The starting design is a 124-residue nanobody (VHH) directed at a DNA-binding protein from Paenibacillus, or possibly one domain of that protein.

Target sequence: MLSRNELPNNLTAKNIHDFTNIKLRTVYDLMNKSPERGGIPDVFKIGKPLYAPRESFLRWWDEQQEVGRLHKTS

Starting nanobody: QVQLQESGGGLVQAGGSLKLSCTASGLTDDNYILGWFRQIARKKREFVASIFLLNDSTNYLDSVKGRFIISRDDAKNTLYLQMNSLKPEDTAVYYCAARRRVYSGGRYVVSDYWGQGTQVTVSS

Co-folded model of the target and the binder:
């Protein structure tokens, strides 16, 4: 598994699949839906493939995994 | 609207096993972390276990590793906590929880959902 600093500046669906272990089909879905519906933000297209900027992806990834700080609301 | 409903709590002897269930309704996609927390009397609620629905990765409180197993049934929208080798110090109210984070308006918006809790009592 690549470290965060070894990721390319713009990630393909394959890059995201390999880094996260999210099924490739699900990665494509995440890249095609709006951030407000849970999609990866700032996805763009050059030609046919979709790309996610590394910083946008890493912020999204870190936010998705943060359950240890769930807290009770009174 | 996400709603969580726990079941499976009860009284069990030390060394025994118990399986908790949490039925989750209103989950819109797999962009959730589901988990279990517990509250021991007069203490803060503590994390027990979680599963990230997008890739099924799990995390555990160190003191329960190897004894507790979190799992889910996708077809039933049900989260489980198999608790083995129970100890009196595991006595607590166990809560099912869900978290969803989405990017909106330049920031992450966090939504947390909690069940009502189920009592687990482990006698020595």
């Amino acid at each position: 598994m690549l470290s965060r600093n070894e990721l390319p500046n713009n990630l393909t669906a394959k890059n995201i699949h390999d880094f996260t272990n999210i099924k490739l089909r699900t990665v494509y879905d995440l890249m095609n839906k709006s951030p407000e519906r849970g999609g990866i933000p700032d996805v763009f297209k050059i030609g046919k493939p979709l790309y996610a900027p590394r910083e946008s992806f890493l912020r999204w990834w870190d936010e998705q995994q943060e359950v240890g700080r769930l807290h009770k609301t009174s | 609207q996400v709603q969580l409903q726990e079941s499976g709590g009860g009284l069990v002897q030390a060394g025994g096993s118990l399986k908790l269930s949490c039925t989750a309704s209103g989950l819109t996609d797999d962009n959730y972390i589901l988990g279990w927390f517990r509250q021991i009397a007069r203490k803060k609620r503590e994390f027990v276990a979680s599963i990230f629905l997008l890739n099924d990765s799990t995390n555990y409180l160190d003191s329960v590793k190897g004894r507790f197993i979190i799992s889910r049934d996708d077809a039933k929208n049900t989260l489980y906590l198999q608790m083995n080798s129970l100890k009196p110090e595991d006595t607590a109210v166990y809560y099912c929880a869900a978290r969803r984070r989405v990017y909106s308006g330049g920031r992450y918006v966090v939504s947390d959902y909690w069940g009502q809790g189920t009592q687990v009592t482990v006698s020595s």

All structures and binding outcomes described here come from computation, and none has been measured. Residues are numbered sequentially along each chain, without an antibody numbering scheme.

The nanobody sits against a target helix that includes Trp60 to Gln65, and against the loops nearby. Its three binding loops, the CDRs, share the work. CDR1 reaches target Lys33, Gly38 and the end of the helix, while CDR2 covers target Ile22, Trp60 and Trp61. CDR3 stretches from target Pro35 across Glu63 to Leu70. The framework adds contacts around target Val67 and Leu70. Each mutant is made from the current lead, the best design so far, and compared with it.

## Mutant 1: p.Phe52Val

In CDR2, Phe52 lies against target Trp61, Gln64 and Gln65. Replacing it with valine gives a large gain in predicted affinity. Val52 only grazes the two glutamines, but binder Leu54 now reaches target Gln64, and binder Asn55 reaches Trp61. Removing the bulky ring probably lets these neighbors settle against the helix. This mutant becomes the current lead.

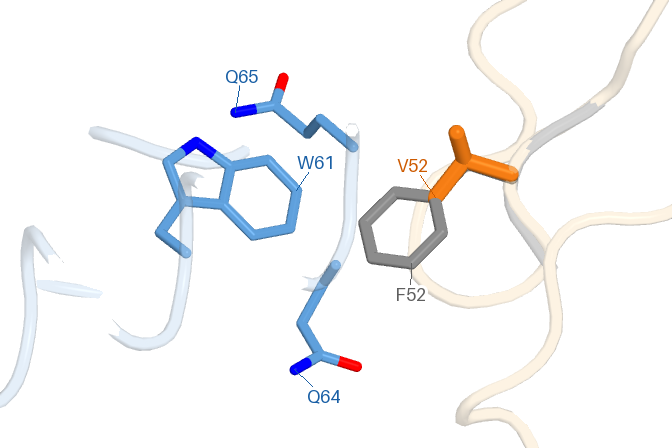
The p.Phe52Val replacement beside target Trp61, Gln64 and Gln65, with the old side chain gray, the new one orange and target residues blue. The close-ups each come from a single predicted structure, whose polar contacts are dashed; a bond that most other predictions lack is treated as absent in the text.

## Mutant 2: p.Asn59Leu/p.Tyr103Leu

Asn59 in CDR2 has no lasting target contact. Tyr103 in CDR3 rests on target Pro35 and Pro41 and shares a backbone hydrogen bond with Glu36. The sequence containing both leucines is predicted to bind far more loosely and is dropped. No reliable binding arrangement emerges. Aromatic rings stack well on proline, so losing the tyrosine may matter, but the two replacements cannot be separated.

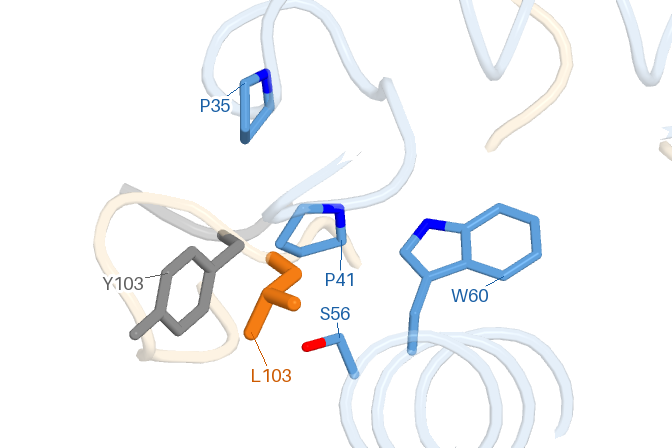
The p.Tyr103Leu replacement, overlaid on the earlier pose, near target Pro35, Pro41 and Trp60.

## Mutant 3: p.Ile33Val/p.Asp112Glu

Ile33 in CDR1 touches target Gln64 through Val67, and Asp112 in CDR3 touches Leu70. The mutant's predicted engagement with the target intensifies. Val33 keeps only the Val67 contact, Glu112 has no steady partner, and binder Phe37 and Arg99 leave target Leu70. These losses do not explain the improvement, and neither replacement can be credited alone. Both pass into the current lead.

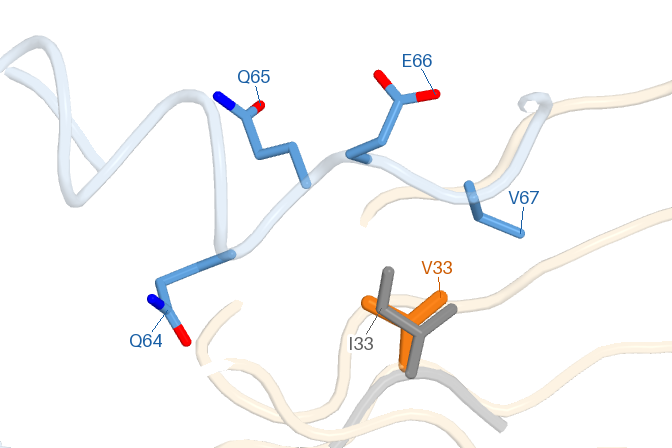
The p.Ile33Val replacement beside target Gln64, Gln65, Glu66 and Val67.

## Mutant 4: p.Leu54Phe

Leu54 in CDR2 nestles among target Ile22, Trp60, Trp61 and Gln64. Versus the current lead, the phenylalanine mutant is predicted to bind far worse, and it finds no convincing position on the target. The site is largely hydrophobic, but a broad, rigid ring may not fit where a compact branched chain does. Leucine stays.

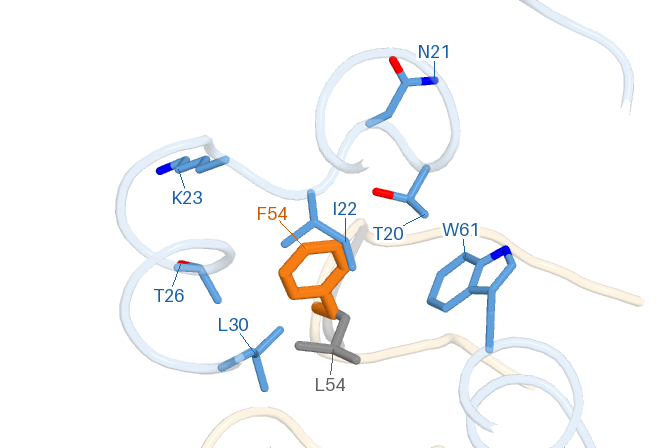
The p.Leu54Phe replacement, overlaid on the earlier pose, near target Ile22, Thr26, Leu30 and Trp61.

## Mutant 5: p.Ser50Leu/p.Arg99Asn

Ser50 in CDR2 touches target Val67, and Arg99 in CDR3 hydrogen-bonds to that residue's backbone. Predicted affinity is about level with the current lead. The nanobody docks differently, however, with Leu50 on target Phe44, Ile46 and Tyr51, and Asn99 on Lys45 and Ile46, bonding to the Lys45 backbone. The tie therefore says little about either replacement at the original site, and neither is kept.

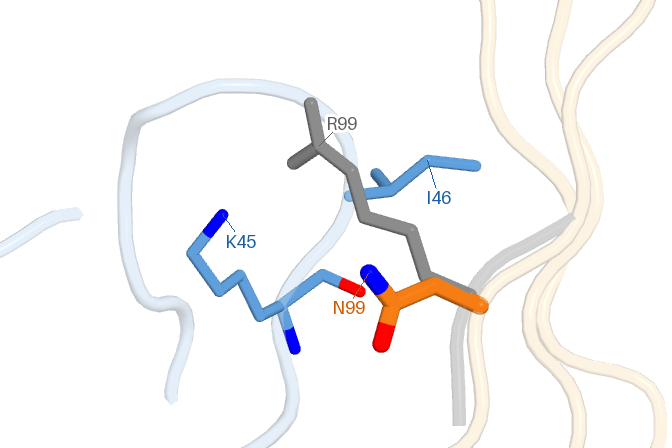
The p.Arg99Asn replacement beside target Lys45 and Ile46, with the old binder overlaid on the new pose.

## Mutant 6: p.Tyr108His

Tyr108 in CDR3 lies along the target helix on Arg59, Trp60 and Glu63. The sequence containing histidine is modelled as binding far more loosely. His108 holds no steady contact, and binder Arg101 stops packing against target Glu66. The smaller, more polar ring probably cannot cover the surface that tyrosine does, so tyrosine remains.

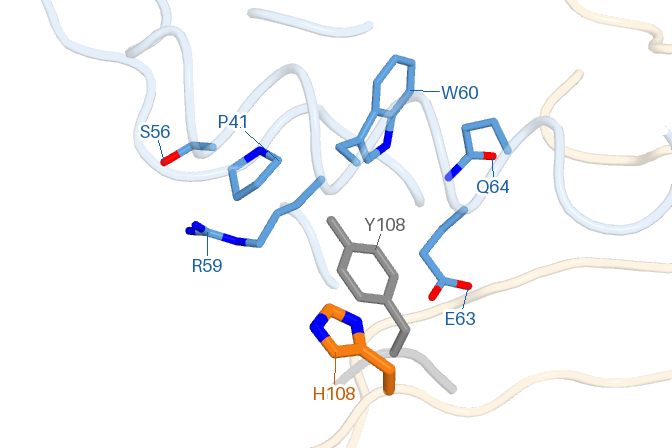
The p.Tyr108His replacement near target Arg59, Trp60 and Glu63.

## Mutant 7: p.Asn55Tyr/p.Arg99His

Asn55 in CDR2 hydrogen-bonds to the backbone of target Thr20 and touches Asn21 and Trp61. Arg99 bonds to the backbone of target Val67. Engagement is expected to fade sharply with this pair, which yields no trustworthy pose. Either ring could disrupt a backbone bond or crowd its surroundings, and the cause remains unassigned. The current lead stands.

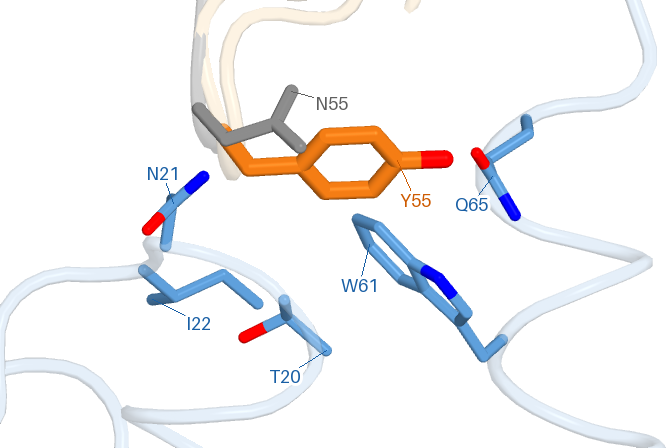
The p.Asn55Tyr replacement, overlaid on the earlier pose, near target Thr20, Asn21 and Trp61.

## Mutant 8: p.Leu54Met

Here methionine takes the place of Leu54 among target Ile22, Trp60, Trp61 and Gln64. Against the current lead, computed binding is far worse. Met54 keeps Ile22 and Trp60 and reaches Leu30, but loses Trp61 and Gln64, while binder Asn31 adds packing on target Gly38. Together with the phenylalanine result, this suggests that the site needs leucine's shape as well as its hydrophobicity. Methionine is discarded.

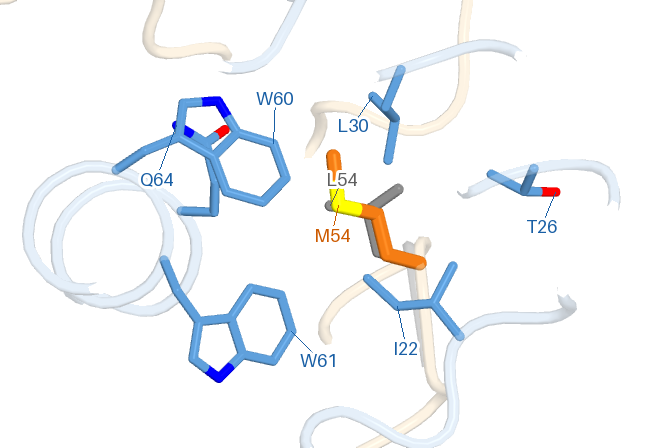
The p.Leu54Met replacement among target Ile22, Leu30, Trp60, Trp61 and Gln64.

## Mutant 9: p.Asn31Asp/p.Arg101Ala

Asn31 in CDR1 hydrogen-bonds to the backbone of target Gly38. Arg101 in CDR3 packs against target Glu63 and Glu66, forms a salt bridge with Glu63, and bonds through its backbone to Gln64. The pair brings a large loss of predicted affinity and is not retained.

Asp31 merely brushes the target, and Ala101 keeps only its packing on Glu63. Binder Ser50 also leaves target Val67, and binder Leu54 and Asn55 leave Trp61. Aspartate's side chain cannot normally donate a hydrogen bond and alanine's forms none, so either could contribute.

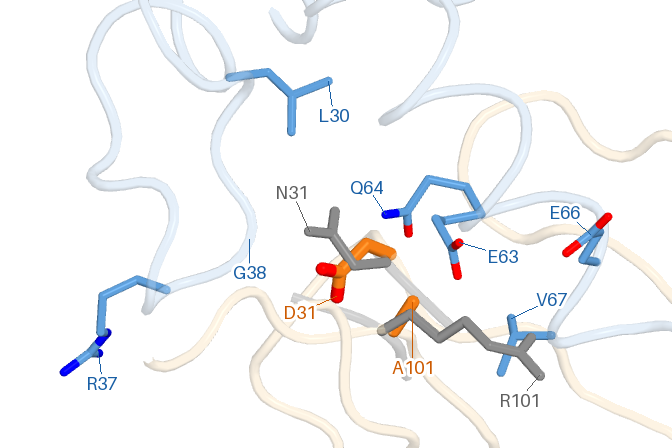
The p.Asn31Asp and p.Arg101Ala replacements near target Gly38, Glu63, Gln64 and Glu66.

## Mutant 10: p.Arg101Asn

This replacement alters only Arg101, the salt-bridge partner of target Glu63. The sequence containing asparagine is predicted to bind about as tightly as the current lead. Asn101 hydrogen-bonds to Glu63 and preserves the backbone bond to Gln64. Binder Arg99 picks up target Glu66, and binder Phe37 regains Leu70. The positive charge thus seems dispensable when a polar contact takes over. With no clear gain, arginine stays.

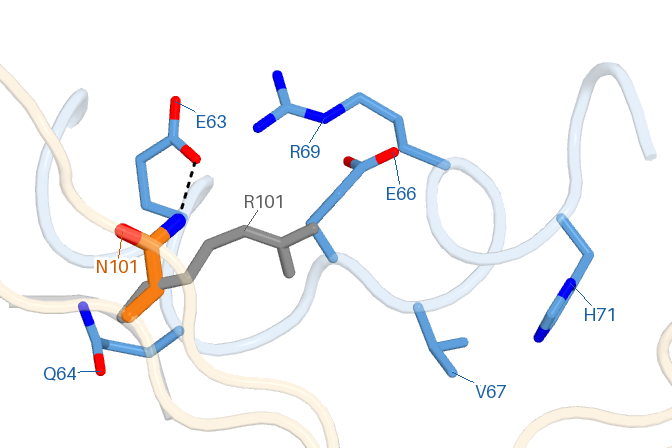
The p.Arg101Asn replacement near target Glu63, Gln64 and Glu66.

## Mutant 11: p.Asp29Glu

Asp29 in CDR1 forms a salt bridge with target Lys33. With glutamate, modelled engagement remains roughly steady. The bridge survives, probably because a flexible lysine can meet either acid. Binder Asn31 trades its hydrogen bond to target Gly38 for one to Gln64, and binder Val102 touches target Glu36. The current lead keeps aspartate.

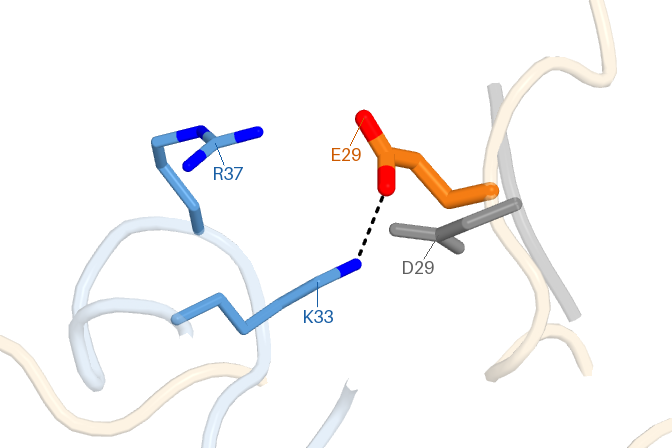
The p.Asp29Glu replacement near target Lys33 and Arg37.

## Mutant 12: p.Ser50Lys/p.Tyr108Lys

Lysines replace Ser50, which touches target Val67, and Tyr108, which covers target Arg59, Trp60 and Glu63. Versus the current lead, this mutant is predicted to bind worse, and it is set aside. Lys50 keeps Val67 and bonds to the backbone of target Gln65, while Lys108 forms a salt bridge with Glu63. Binder Asn31 and Phe37 also gain packing. These additions may fail to repay the lost aromatic surface, although the pair alone cannot establish that.

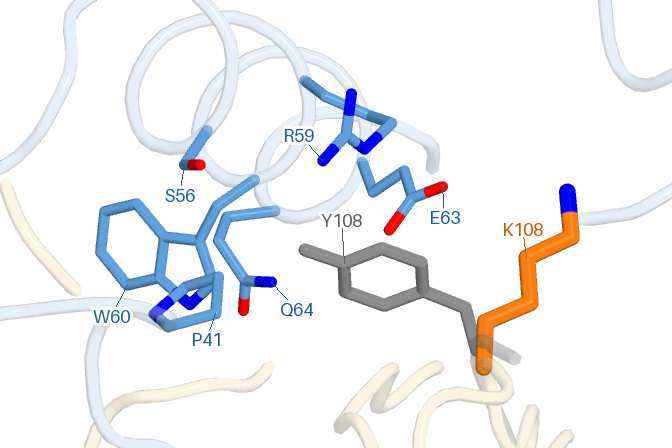
The p.Tyr108Lys replacement near target Arg59, Trp60 and Glu63.

## Mutant 13: p.Val52Gln/p.Leu54Glu

Val52 lightly touches target Gln64 and Gln65, while Leu54 fills the site beside target Ile22, Trp60 and Trp61. Predicted affinity falls steeply, and no dependable pose is found. Burying a charge among hydrophobic residues is usually costly, which makes Glu54 a suspect, but the longer Gln52 could also crowd the helix. Neither is carried forward.

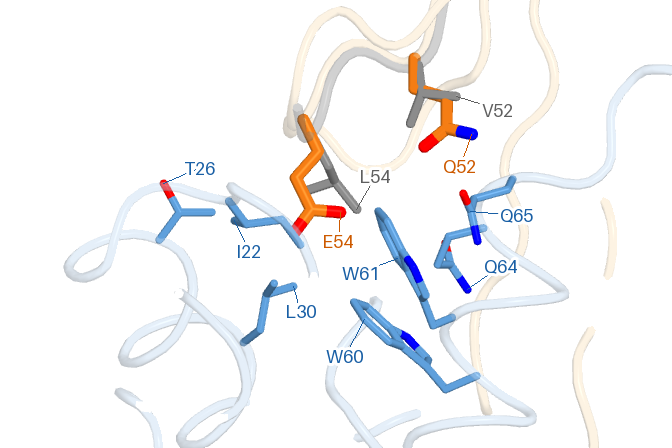
The p.Val52Gln and p.Leu54Glu replacements, overlaid on the earlier pose, near target Ile22, Trp60, Trp61 and Gln65.

## Mutant 14: p.Asn31Ser

Asn31, which bonds to the backbone of target Gly38, is now replaced on its own. The sequence containing serine is expected to bind far more loosely. Ser31 only skims target Leu30, Gly38 and Gln64. Binder Leu54 loses target Trp61 and binder Arg101 loses Glu66, although Phe37 gains Leu70. Serine is probably too short, and aspartate in mutant 9 wrongly equipped, to make the amide's hydrogen bond. Asparagine remains.

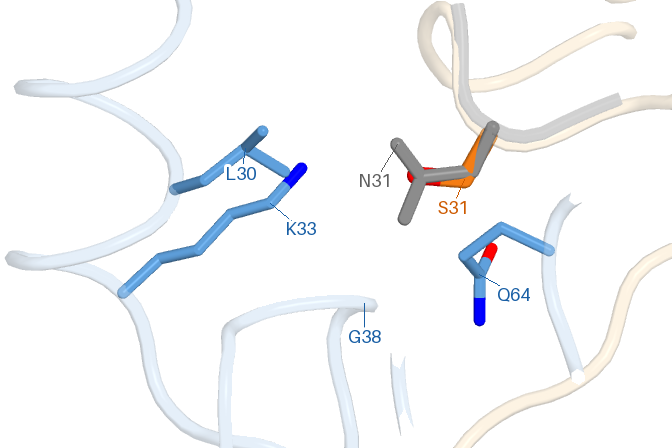
The p.Asn31Ser replacement near target Leu30, Gly38 and Gln64.

## Mutant 15: p.Tyr108Lys

Lysine again replaces the tyrosine on target Arg59, Trp60 and Glu63, this time with binder Ser50 intact. Predicted engagement fades greatly, and the current lead stands. Lys108 again bridges to Glu63. Binder Arg101 and Tyr103 gain polar contacts, but Tyr103 slips off target Pro41. As with histidine, the likely cost is the loss of broad packing on the helix. The milder decline in mutant 12 suggests that Lys50 partly compensates there.

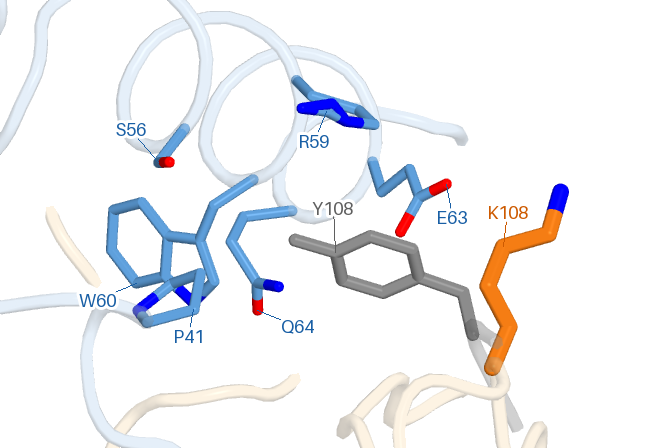
The p.Tyr108Lys replacement near target Pro41, Arg59, Trp60 and Glu63.

## Mutant 16: p.Tyr103Asp/p.Tyr108Asp

Aspartates replace both Tyr103, on target Pro35 and Pro41, and Tyr108, on target Arg59, Trp60 and Glu63. Relative to the current lead, modelled binding is far worse, with no credible docked arrangement. The pair removes two large packing surfaces and may bring negative charge too near target Glu63. The share of each replacement is unknown, and both tyrosines stay.

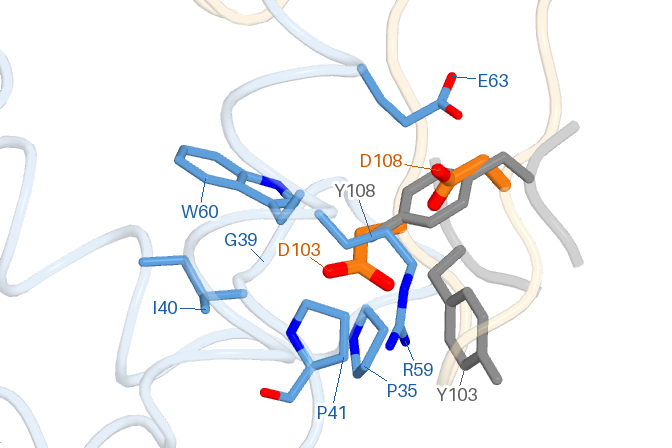
The p.Tyr103Asp and p.Tyr108Asp replacements, overlaid on the earlier pose, near target Pro35, Pro41, Trp60 and Glu63.

## Mutant 17: p.Arg101Trp/p.Tyr103Phe

Arg101 pairs with target Glu63, and Tyr103 rests on target Pro35 and Pro41. Replacing both causes a large loss of predicted affinity, so neither change is kept.

The pose shifts. Trp101 packs on target Trp60, Glu63 and Gln64, and binder Arg99 takes over the Glu63 salt bridge. Phe103 holds Pro35 but loses Pro41, and binder Leu54 leaves target Trp61. The bulky tryptophan may displace the loop, though the missing tyrosine hydroxyl could also matter.

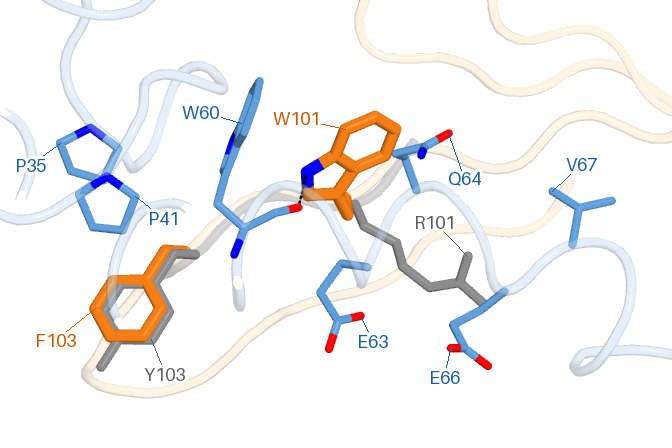
The p.Arg101Trp and p.Tyr103Phe replacements near target Pro35, Pro41, Trp60 and Glu63.

## Mutant 18: p.Arg99Val

Arg99 in CDR3 hydrogen-bonds to the backbone of target Val67. The sequence containing valine is predicted to bind more tightly. Val99 gives up that bond and packs on target Leu70. Binder Glu112 joins it there, and binder Phe37 reaches target Val67. A compact nonpolar side chain probably suits this hydrophobic stretch better than a long charged one. The mutant becomes the current lead.

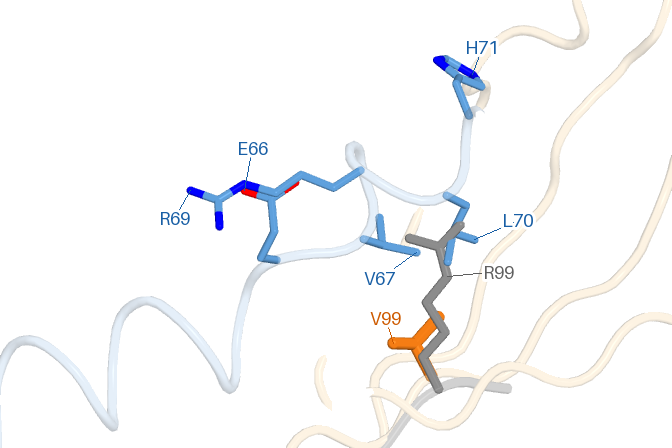
The p.Arg99Val replacement near target Val67, Arg69 and Leu70.

## The resulting design

The best design overall carries p.Ile33Val/p.Phe52Val/p.Arg99Val/p.Asp112Glu. It is predicted to bind far better than the starting nanobody, and its interface is modelled with confidence.

Final nanobody: QVQLQESGGGLVQAGGSLKLSCTASGLTDDNYVLGWFRQIARKKREFVASIVLLNDSTNYLDSVKGRFIISRDDAKNTLYLQMNSLKPEDTAVYYCAAVRRVYSGGRYVVSEYWGQGTQVTVSS

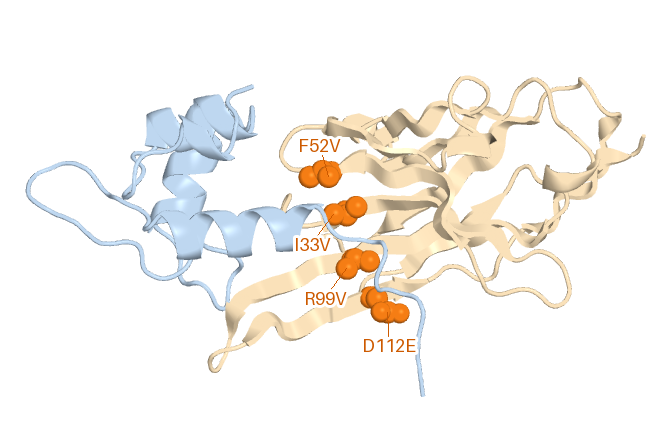
The final complex, with the target pale blue, the binder pale orange and the side chains that differ from the start as orange spheres.

## What the target wants

The predictions favor close, shape-matched packing on the target helix. They call for leucine at binder position 54, among target Ile22, Trp60 and Trp61, and tyrosine at 108, against Trp60 and Glu63. They prefer compact valines at 52, beside target Gln65, and at 99, where the side chain joins binder Phe37, Glu112 and Trp114 around target Leu70. Val33 and Glu112 are supported only as a pair.

Among polar contacts, the predictions favor Asn31 near target Gly38. They accept either acid at 29, opposite target Lys33, and arginine or asparagine at 101, opposite Glu63. Binder Tyr103 on the target prolines and Asn55 at the Thr20 backbone seem worth keeping, although neither is replaced alone.

The predictions disfavor a ring at 52, a ring or an unbranched chain at 54, a shortened side chain at 31, and trading the packing of Tyr108 for a smaller ring or a salt bridge.